The target was a DUF4174 domain-containing protein from Methylobacterium: MARGWRMVGAMLAGVTAAQAAENPLARDRWSSRVLVISAPEPGDPRVVAQRAELDRARAGATERDLVIREAFGDTAEARRLRAALGLPADGFRVVLVGKDGEAKRTGTAPIPADALFETIDAMPMRRGERGR

The starting design was a 73-residue minibinder: NPNDPDAPLTPEQLARIEAYAKEAERLLDAKMKDRGNTALKEKFVSYMNSIFASMTAAEAKEFEKRAPRFFDS

Predicted complex (target, then binder):
């Protein structure tokens, strides 16, 4: 079995400033909110449904600085995205990541655009953006 | 240990975190006052990335206490 604390400590040393640069979401931080869609294959019906939700609501997503990043198959980028968010490679997952770089909401099924927007609109930073 | 969010902070660290929080708030307010100004947006993002690249876990925890508007807590 893995030696938890020692192995976890070495892996979690990635929260240092040096290891933050290996996070593929680092360039989105403070600029964009990210919906990460992870699945074994891009043809998964849940992926198609999630994309359709965001396409239908494109104006609302743009207003909230929401962009999409995808993790499919076994590419290096997909592995890094999944590792940054603790996601499995063998199932559908969707994660909303705030501008602070933290996961805010995770789903095992597509999240309706209205629900994503409600989650975003409750964020302290979003309330400031709206002029409140 | 820079990864320990409960590590005690020196007075110098606390003063630096207070300065970071004040400047972050100022830059956010300026950006929001002039929403079409791309330069202000870029300045805010660059500043936030710069300070978070320099902070330990304990310093970032203290920053969150002083400037909670940058977090969904």

The site centred on the target's Trp30 and Met125, two hydrophobic side chains with charged residues nearby. From its second helix, the binder laid Val45, Met48 and Phe52 against target Trp30, and Phe44 against Met125. Its first helix and the following loop met target Glu129, while its C-terminal tail reached target Trp30, Lys104, Met123 and Met125. Any residue numbered above 73 belongs to the target. Every structure and every effect on binding described here was computed rather than measured.

The first trial combined the replacements N3E and R69M. Binder Asn3 had no steady target contact, and Arg69 made a backbone-to-backbone hydrogen bond with Met125. Predicted affinity increased over the start, so this variant became the reference, the best design so far and the basis for further replacements. Glu3 also made no steady contact, and Met69 kept the backbone bond. The pose shifted, bringing binder Glu25 and Leu28 onto Arg132 and breaking the bond from binder Arg35 to Glu129. Neither replacement could be credited alone.

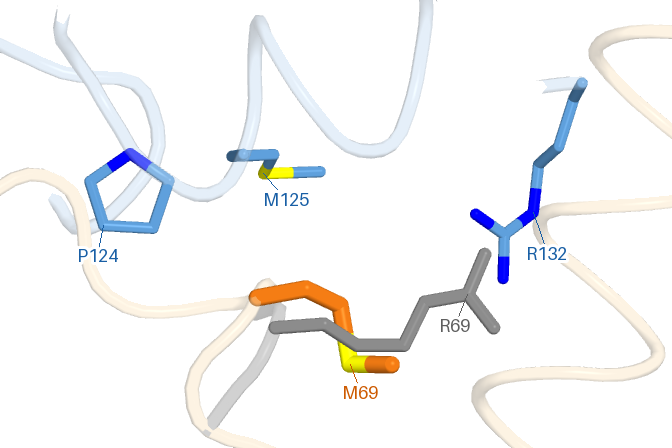
R69M is shown near target Pro124, Met125 and Arg132, with the old side chain gray, the new one orange and target residues blue. Here and below, any dashes link polar atoms that lie close in one sampled model; some don't hold up in repeat predictions, and the text doesn't count them.

E3K reversed the charge of binder Glu3, which lay clear of the target. The variant was predicted to bind about as strongly as the reference and was not kept. Although the pose moved, Lys3 found no partner either, which probably explains the indifference to charge.

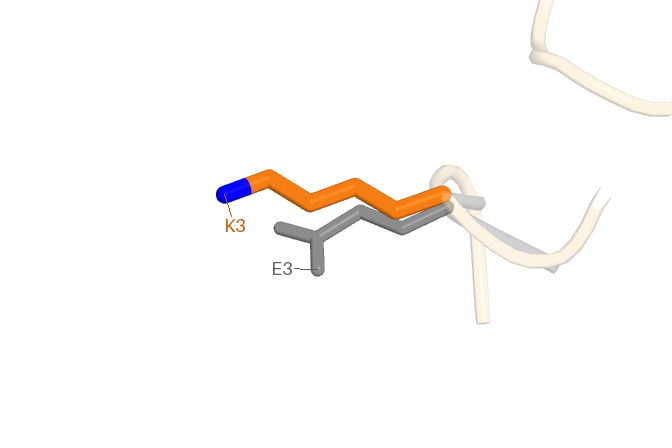
E3K is shown with the old binder laid onto the new pose and no target residue close enough to draw.

D72N removed the charge from binder Asp72, which formed a salt bridge with target Arg33, packed against Gly98, Lys104 and Met123, and hydrogen-bonded to Lys99, Asp100 and Lys104. It brought a large improvement in predicted binding and became the reference. Asn72 kept only a bond from its backbone to Asp100, but in the shifted pose binder Phe70 regained target Trp30, binder Arg35 regained Glu129, and binder Asn49 met target Gly14. Binder Glu25 and Leu28 left Arg132. The neutral amide may have freed the tail to settle better overall.

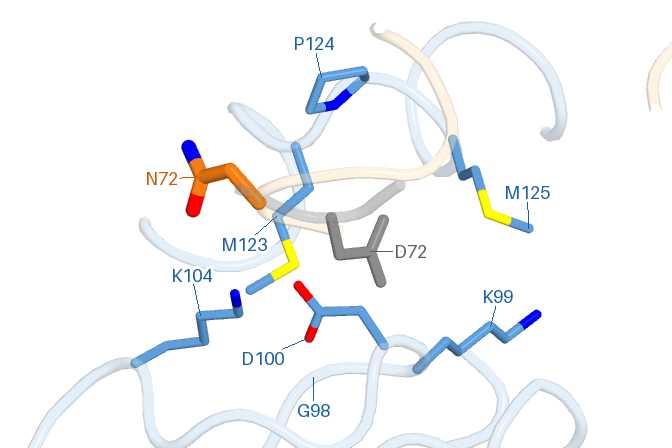
D72N is shown with target residues including Lys99, Asp100, Lys104 and Met123.

N72I put a branched hydrophobic residue in place of that asparagine, whose backbone bonded to Asp100. Applied to the reference, it strongly disfavored modelled binding. Ile72 lay against Lys104 and Met123, but the pose moved and binder Arg35 and Ser73 lost hydrogen bonds, apparently a poor trade.

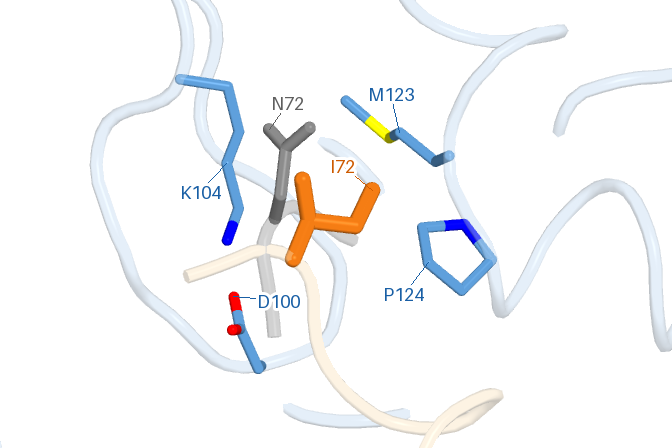
N72I is shown with target Asp100, Lys104, Met123 and Pro124.

F70L removed the ring of binder Phe70, which rested on target Trp30 and Met125. Predicted affinity fell far below that of the reference. Leu70 only grazed those residues, and binder Phe44 lost Met125. Binder Phe71 moved onto the tryptophan, but seemingly could not make up for the smaller side chain next door.

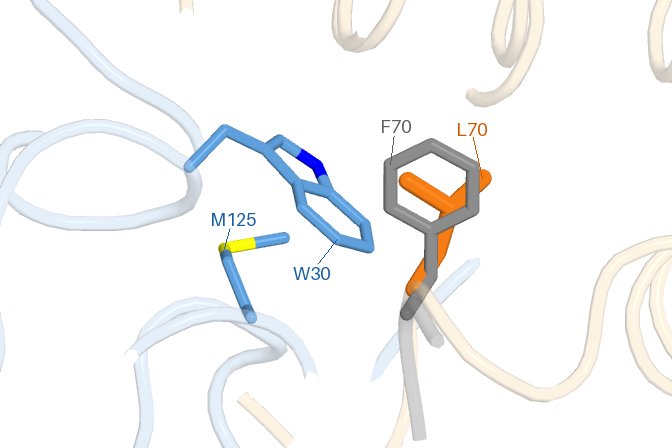
F70L is shown with target Trp30 and Met125.

S73Q lengthened the binder's terminal Ser73, which touched Met125, hydrogen-bonded to its backbone, and bonded through its own backbone to target Arg33. The variant was predicted to bind far less strongly than the reference. Gln73 kept those interactions and added Lys99 and Pro124, while binder Met32 exchanged Arg132 for Gly128. The contacts did not explain so large a loss.

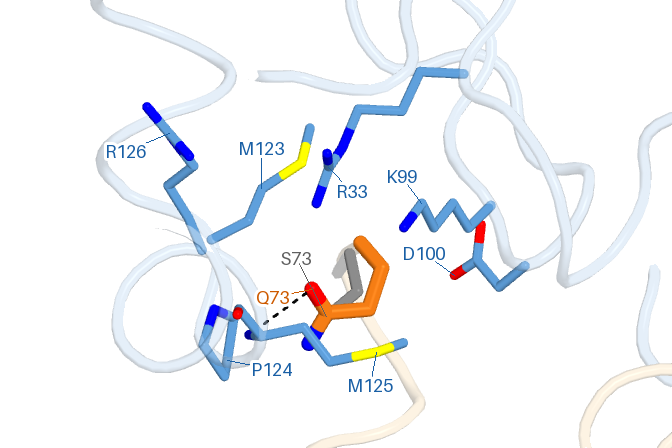
S73Q is shown with target residues including Arg33, Lys99, Pro124 and Met125.

N72D and S73Q were then tried together, changing the residues that held target Asp100, Arg33 and Met125. The result was a steep decline in computed binding. Asp72 recovered its contacts with Lys99, Lys104 and Met123, while Gln73 merely brushed Lys104 and Pro124. This agreed with the earlier single replacements, where asparagine and serine had each been preferred.

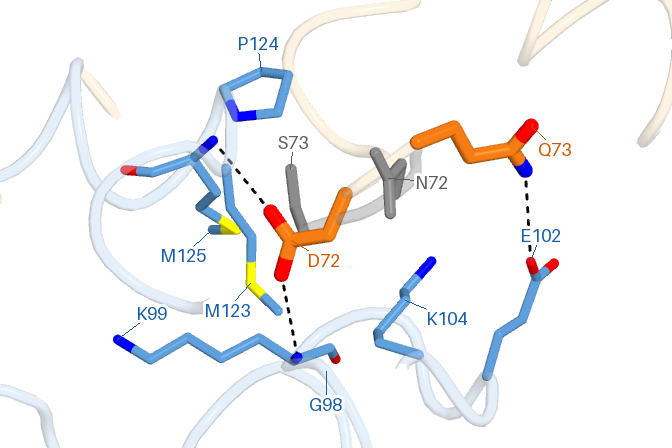
N72D and S73Q are shown with target residues including Lys99, Lys104, Met123 and Pro124.

F70L with N72L replaced both the ring lying on target Trp30 and Met125 and the asparagine bonded to Asp100. The pair heavily disfavored predicted binding. Leu70 again made only glancing contact, and Leu72 leaned on Pro124 without the backbone bond. Since F70L alone had been so costly, little could be inferred about Leu72.

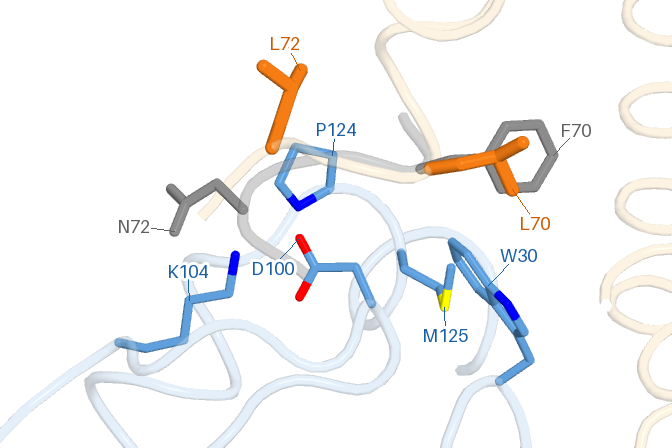
F70L and N72L are shown with target Trp30, Asp100, Lys104, Pro124 and Met125.

F70Y with S73E added a hydroxyl to the same ring and put an acid in place of the serine bonded to target Arg33 and Met125. Expected affinity decreased relative to the reference. Tyr70 held target Trp30 but lost Met125. Glu73 formed a salt bridge with target Arg33 and took over the backbone bond to Asp100 from Asn72. The new ion pair apparently did not cover the losses, though the two replacements could not be separated.

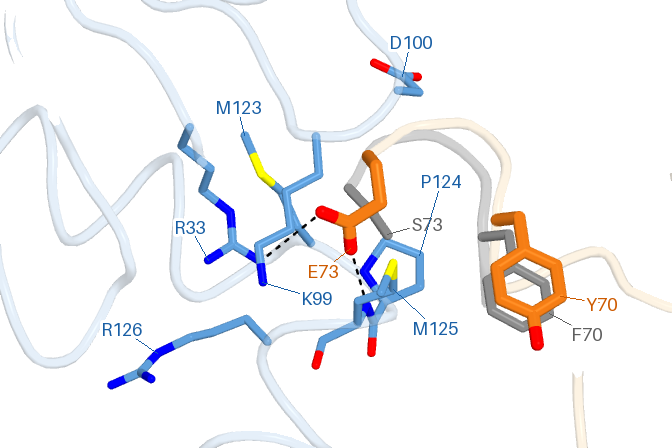
S73E and F70Y are shown with target residues including Arg33, Asp100, Met123 and Met125.

M69W enlarged binder Met69, which only skimmed Pro124 and Met125. In the prediction, this variant bound much more weakly than the reference. Trp69 settled against Pro124 with no other contact changes, leaving the cause unclear. The tail may have accommodated a rigid indole poorly.

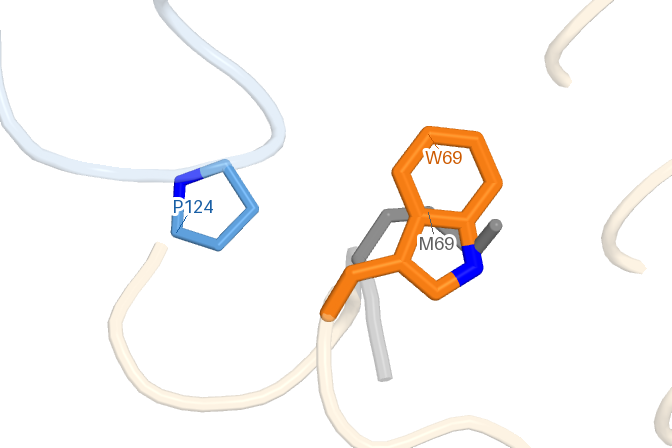
M69W is shown with target Pro124.

R35L replaced binder Arg35, the loop residue whose side chain hydrogen-bonded to the backbone of Glu129. It produced a large drop in predicted binding, and the binder could no longer be placed with confidence. Leucine's side chain cannot donate that bond, so an anchor may have been lost, although an earlier reference had docked without it.

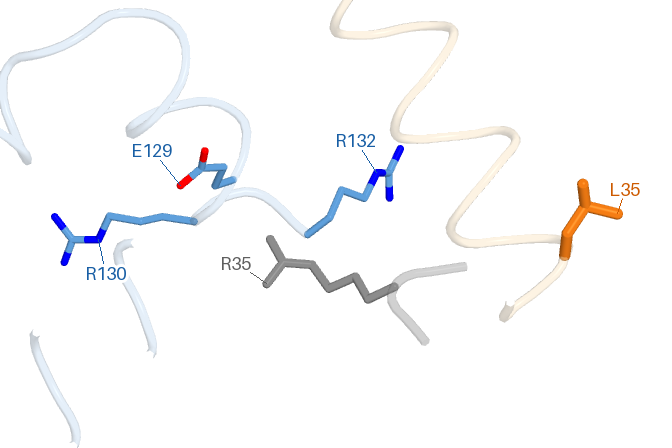
R35L is shown with the variant laid onto the earlier design's pose, near target Glu129, Arg130 and Arg132.

F71I with S73F changed binder Phe71, in light contact with Asp100 and Pro124, and the serine holding target Arg33 and Met125. Together they strongly disfavored computed binding. Both new residues scarcely reached the target, and the serine's hydrogen bonds were gone. That loss was a plausible cause, but F71I was not tested alone.

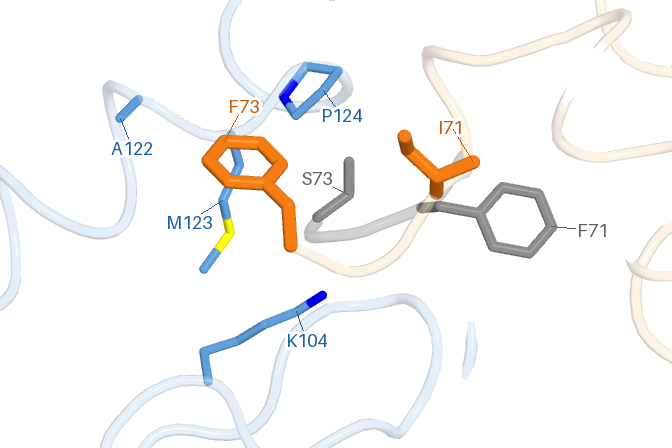
S73F and F71I are shown with the old binder laid onto the new pose, near target Lys104, Ala122, Met123 and Pro124.

F52D put an acid on the second helix, where binder Phe52 lay against target Trp30. Predicted affinity fell below that of the reference. Asp52 formed a salt bridge with target Arg29, which was probably worth less than covering the tryptophan, since charged groups must give up favorable contacts with water to pair.

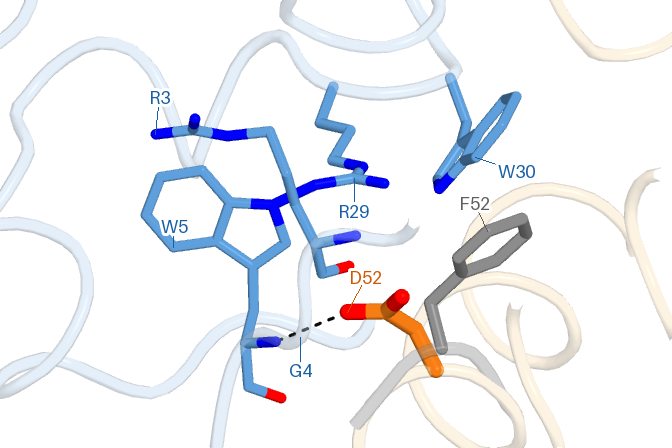
F52D is shown with target residues including Arg29 and Trp30.

M32Q and N49D came together. Binder Met32 touched Glu129 and Arg132, while binder Asn49 bonded to the backbone of target Ala13 and lay against target Gly14 and Val15. The variant was expected to bind about as strongly as the reference, which stayed in place. Gln32 still reached Glu129, and Asp49 only grazed target Arg29 and Trp30. Unless their effects cancelled, both positions appeared tolerant.

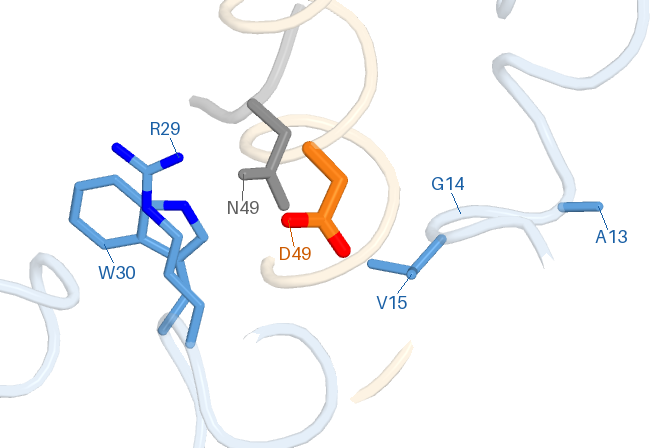
N49D is shown with target Ala13, Gly14, Val15, Arg29 and Trp30.

S46D altered binder Ser46, which sat against target Ala13. It gave no real shift in predicted binding and was not carried forward. Asp46 had no steady partner and binder Asn49 lost target Gly14, again suggesting that this target loop contributed little.

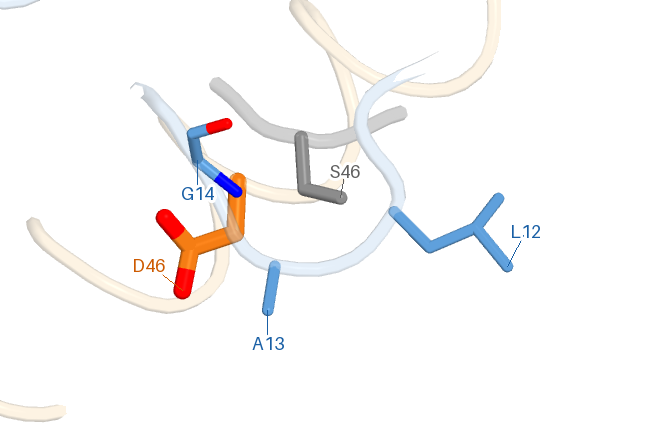
S46D is shown with target Leu12, Ala13 and Gly14.

L28W enlarged binder Leu28, on the first helix, which only just reached Met125. The replacement favored modelled binding, and the variant became the reference. Trp28 spread across Met125, Gly128 and Glu129, and the tail gained backbone bonds from Met69 to Met125 and from Ser73 to Lys99. Glycine leaves an open patch on a helix, and the broad indole probably covered surface that leucine could not.

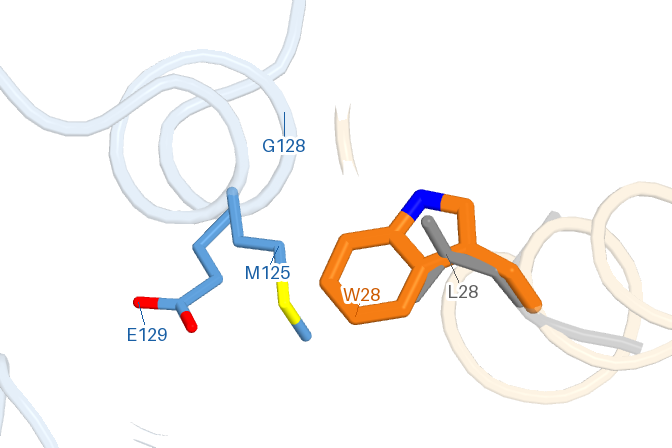
L28W is shown with target Met125, Gly128 and Glu129.

N72R put a long, positive side chain on the residue whose backbone bonded to Asp100. Predicted affinity was roughly maintained, and the reference was unchanged. Arg72 made the same bond, suggesting that this position could accept a longer polar residue so long as the tail stayed in place.

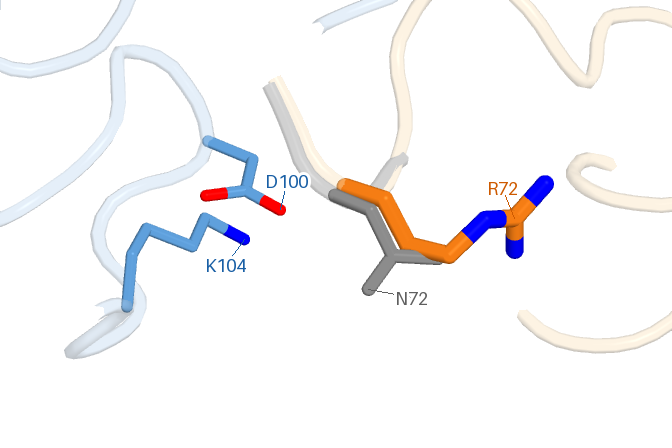
N72R is shown with target Asp100 and Lys104.

The best design carried N3E, L28W, R69M and D72N, had a confidently modelled interface, and was predicted to bind far better than the start: NPEDPDAPLTPEQLARIEAYAKEAERLWDAKMKDRGNTALKEKFVSYMNSIFASMTAAEAKEFEKRAPMFFNS

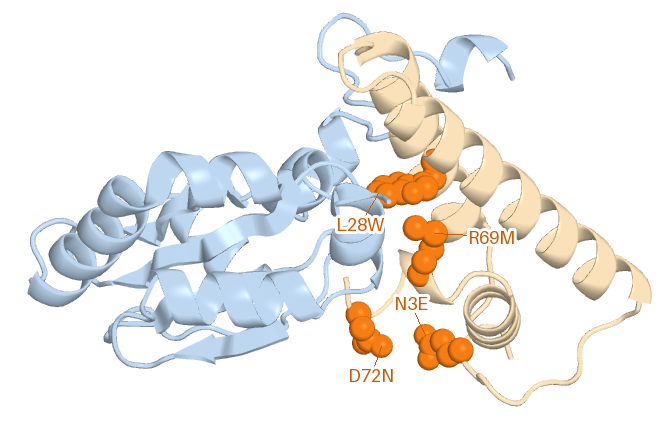
The whole final complex is shown with the target pale blue, the binder pale orange and the side chains that differ from the start as orange spheres.

Taken together, the predictions favored hydrophobic cover for target Trp30 and Met125. On the binder, that meant phenylalanine at 70 touching both, phenylalanine at 52 on the tryptophan, and tryptophan at 28 along the helix bearing Met125. Binder Phe44, Val45 and Met48 completed the patch but were never varied. The predictions also favored arginine at 35, reaching the backbone of Glu129, and a hydrogen-bonded tail with asparagine or arginine at 72 and a small serine at 73. Binder positions 3 and 46, and probably 32 and 49, allowed some latitude. The predictions argued against aspartate or isoleucine at 72, larger residues at 73, tryptophan at 69, leucine at 35 or 70, and giving up aromatic packing for a salt bridge.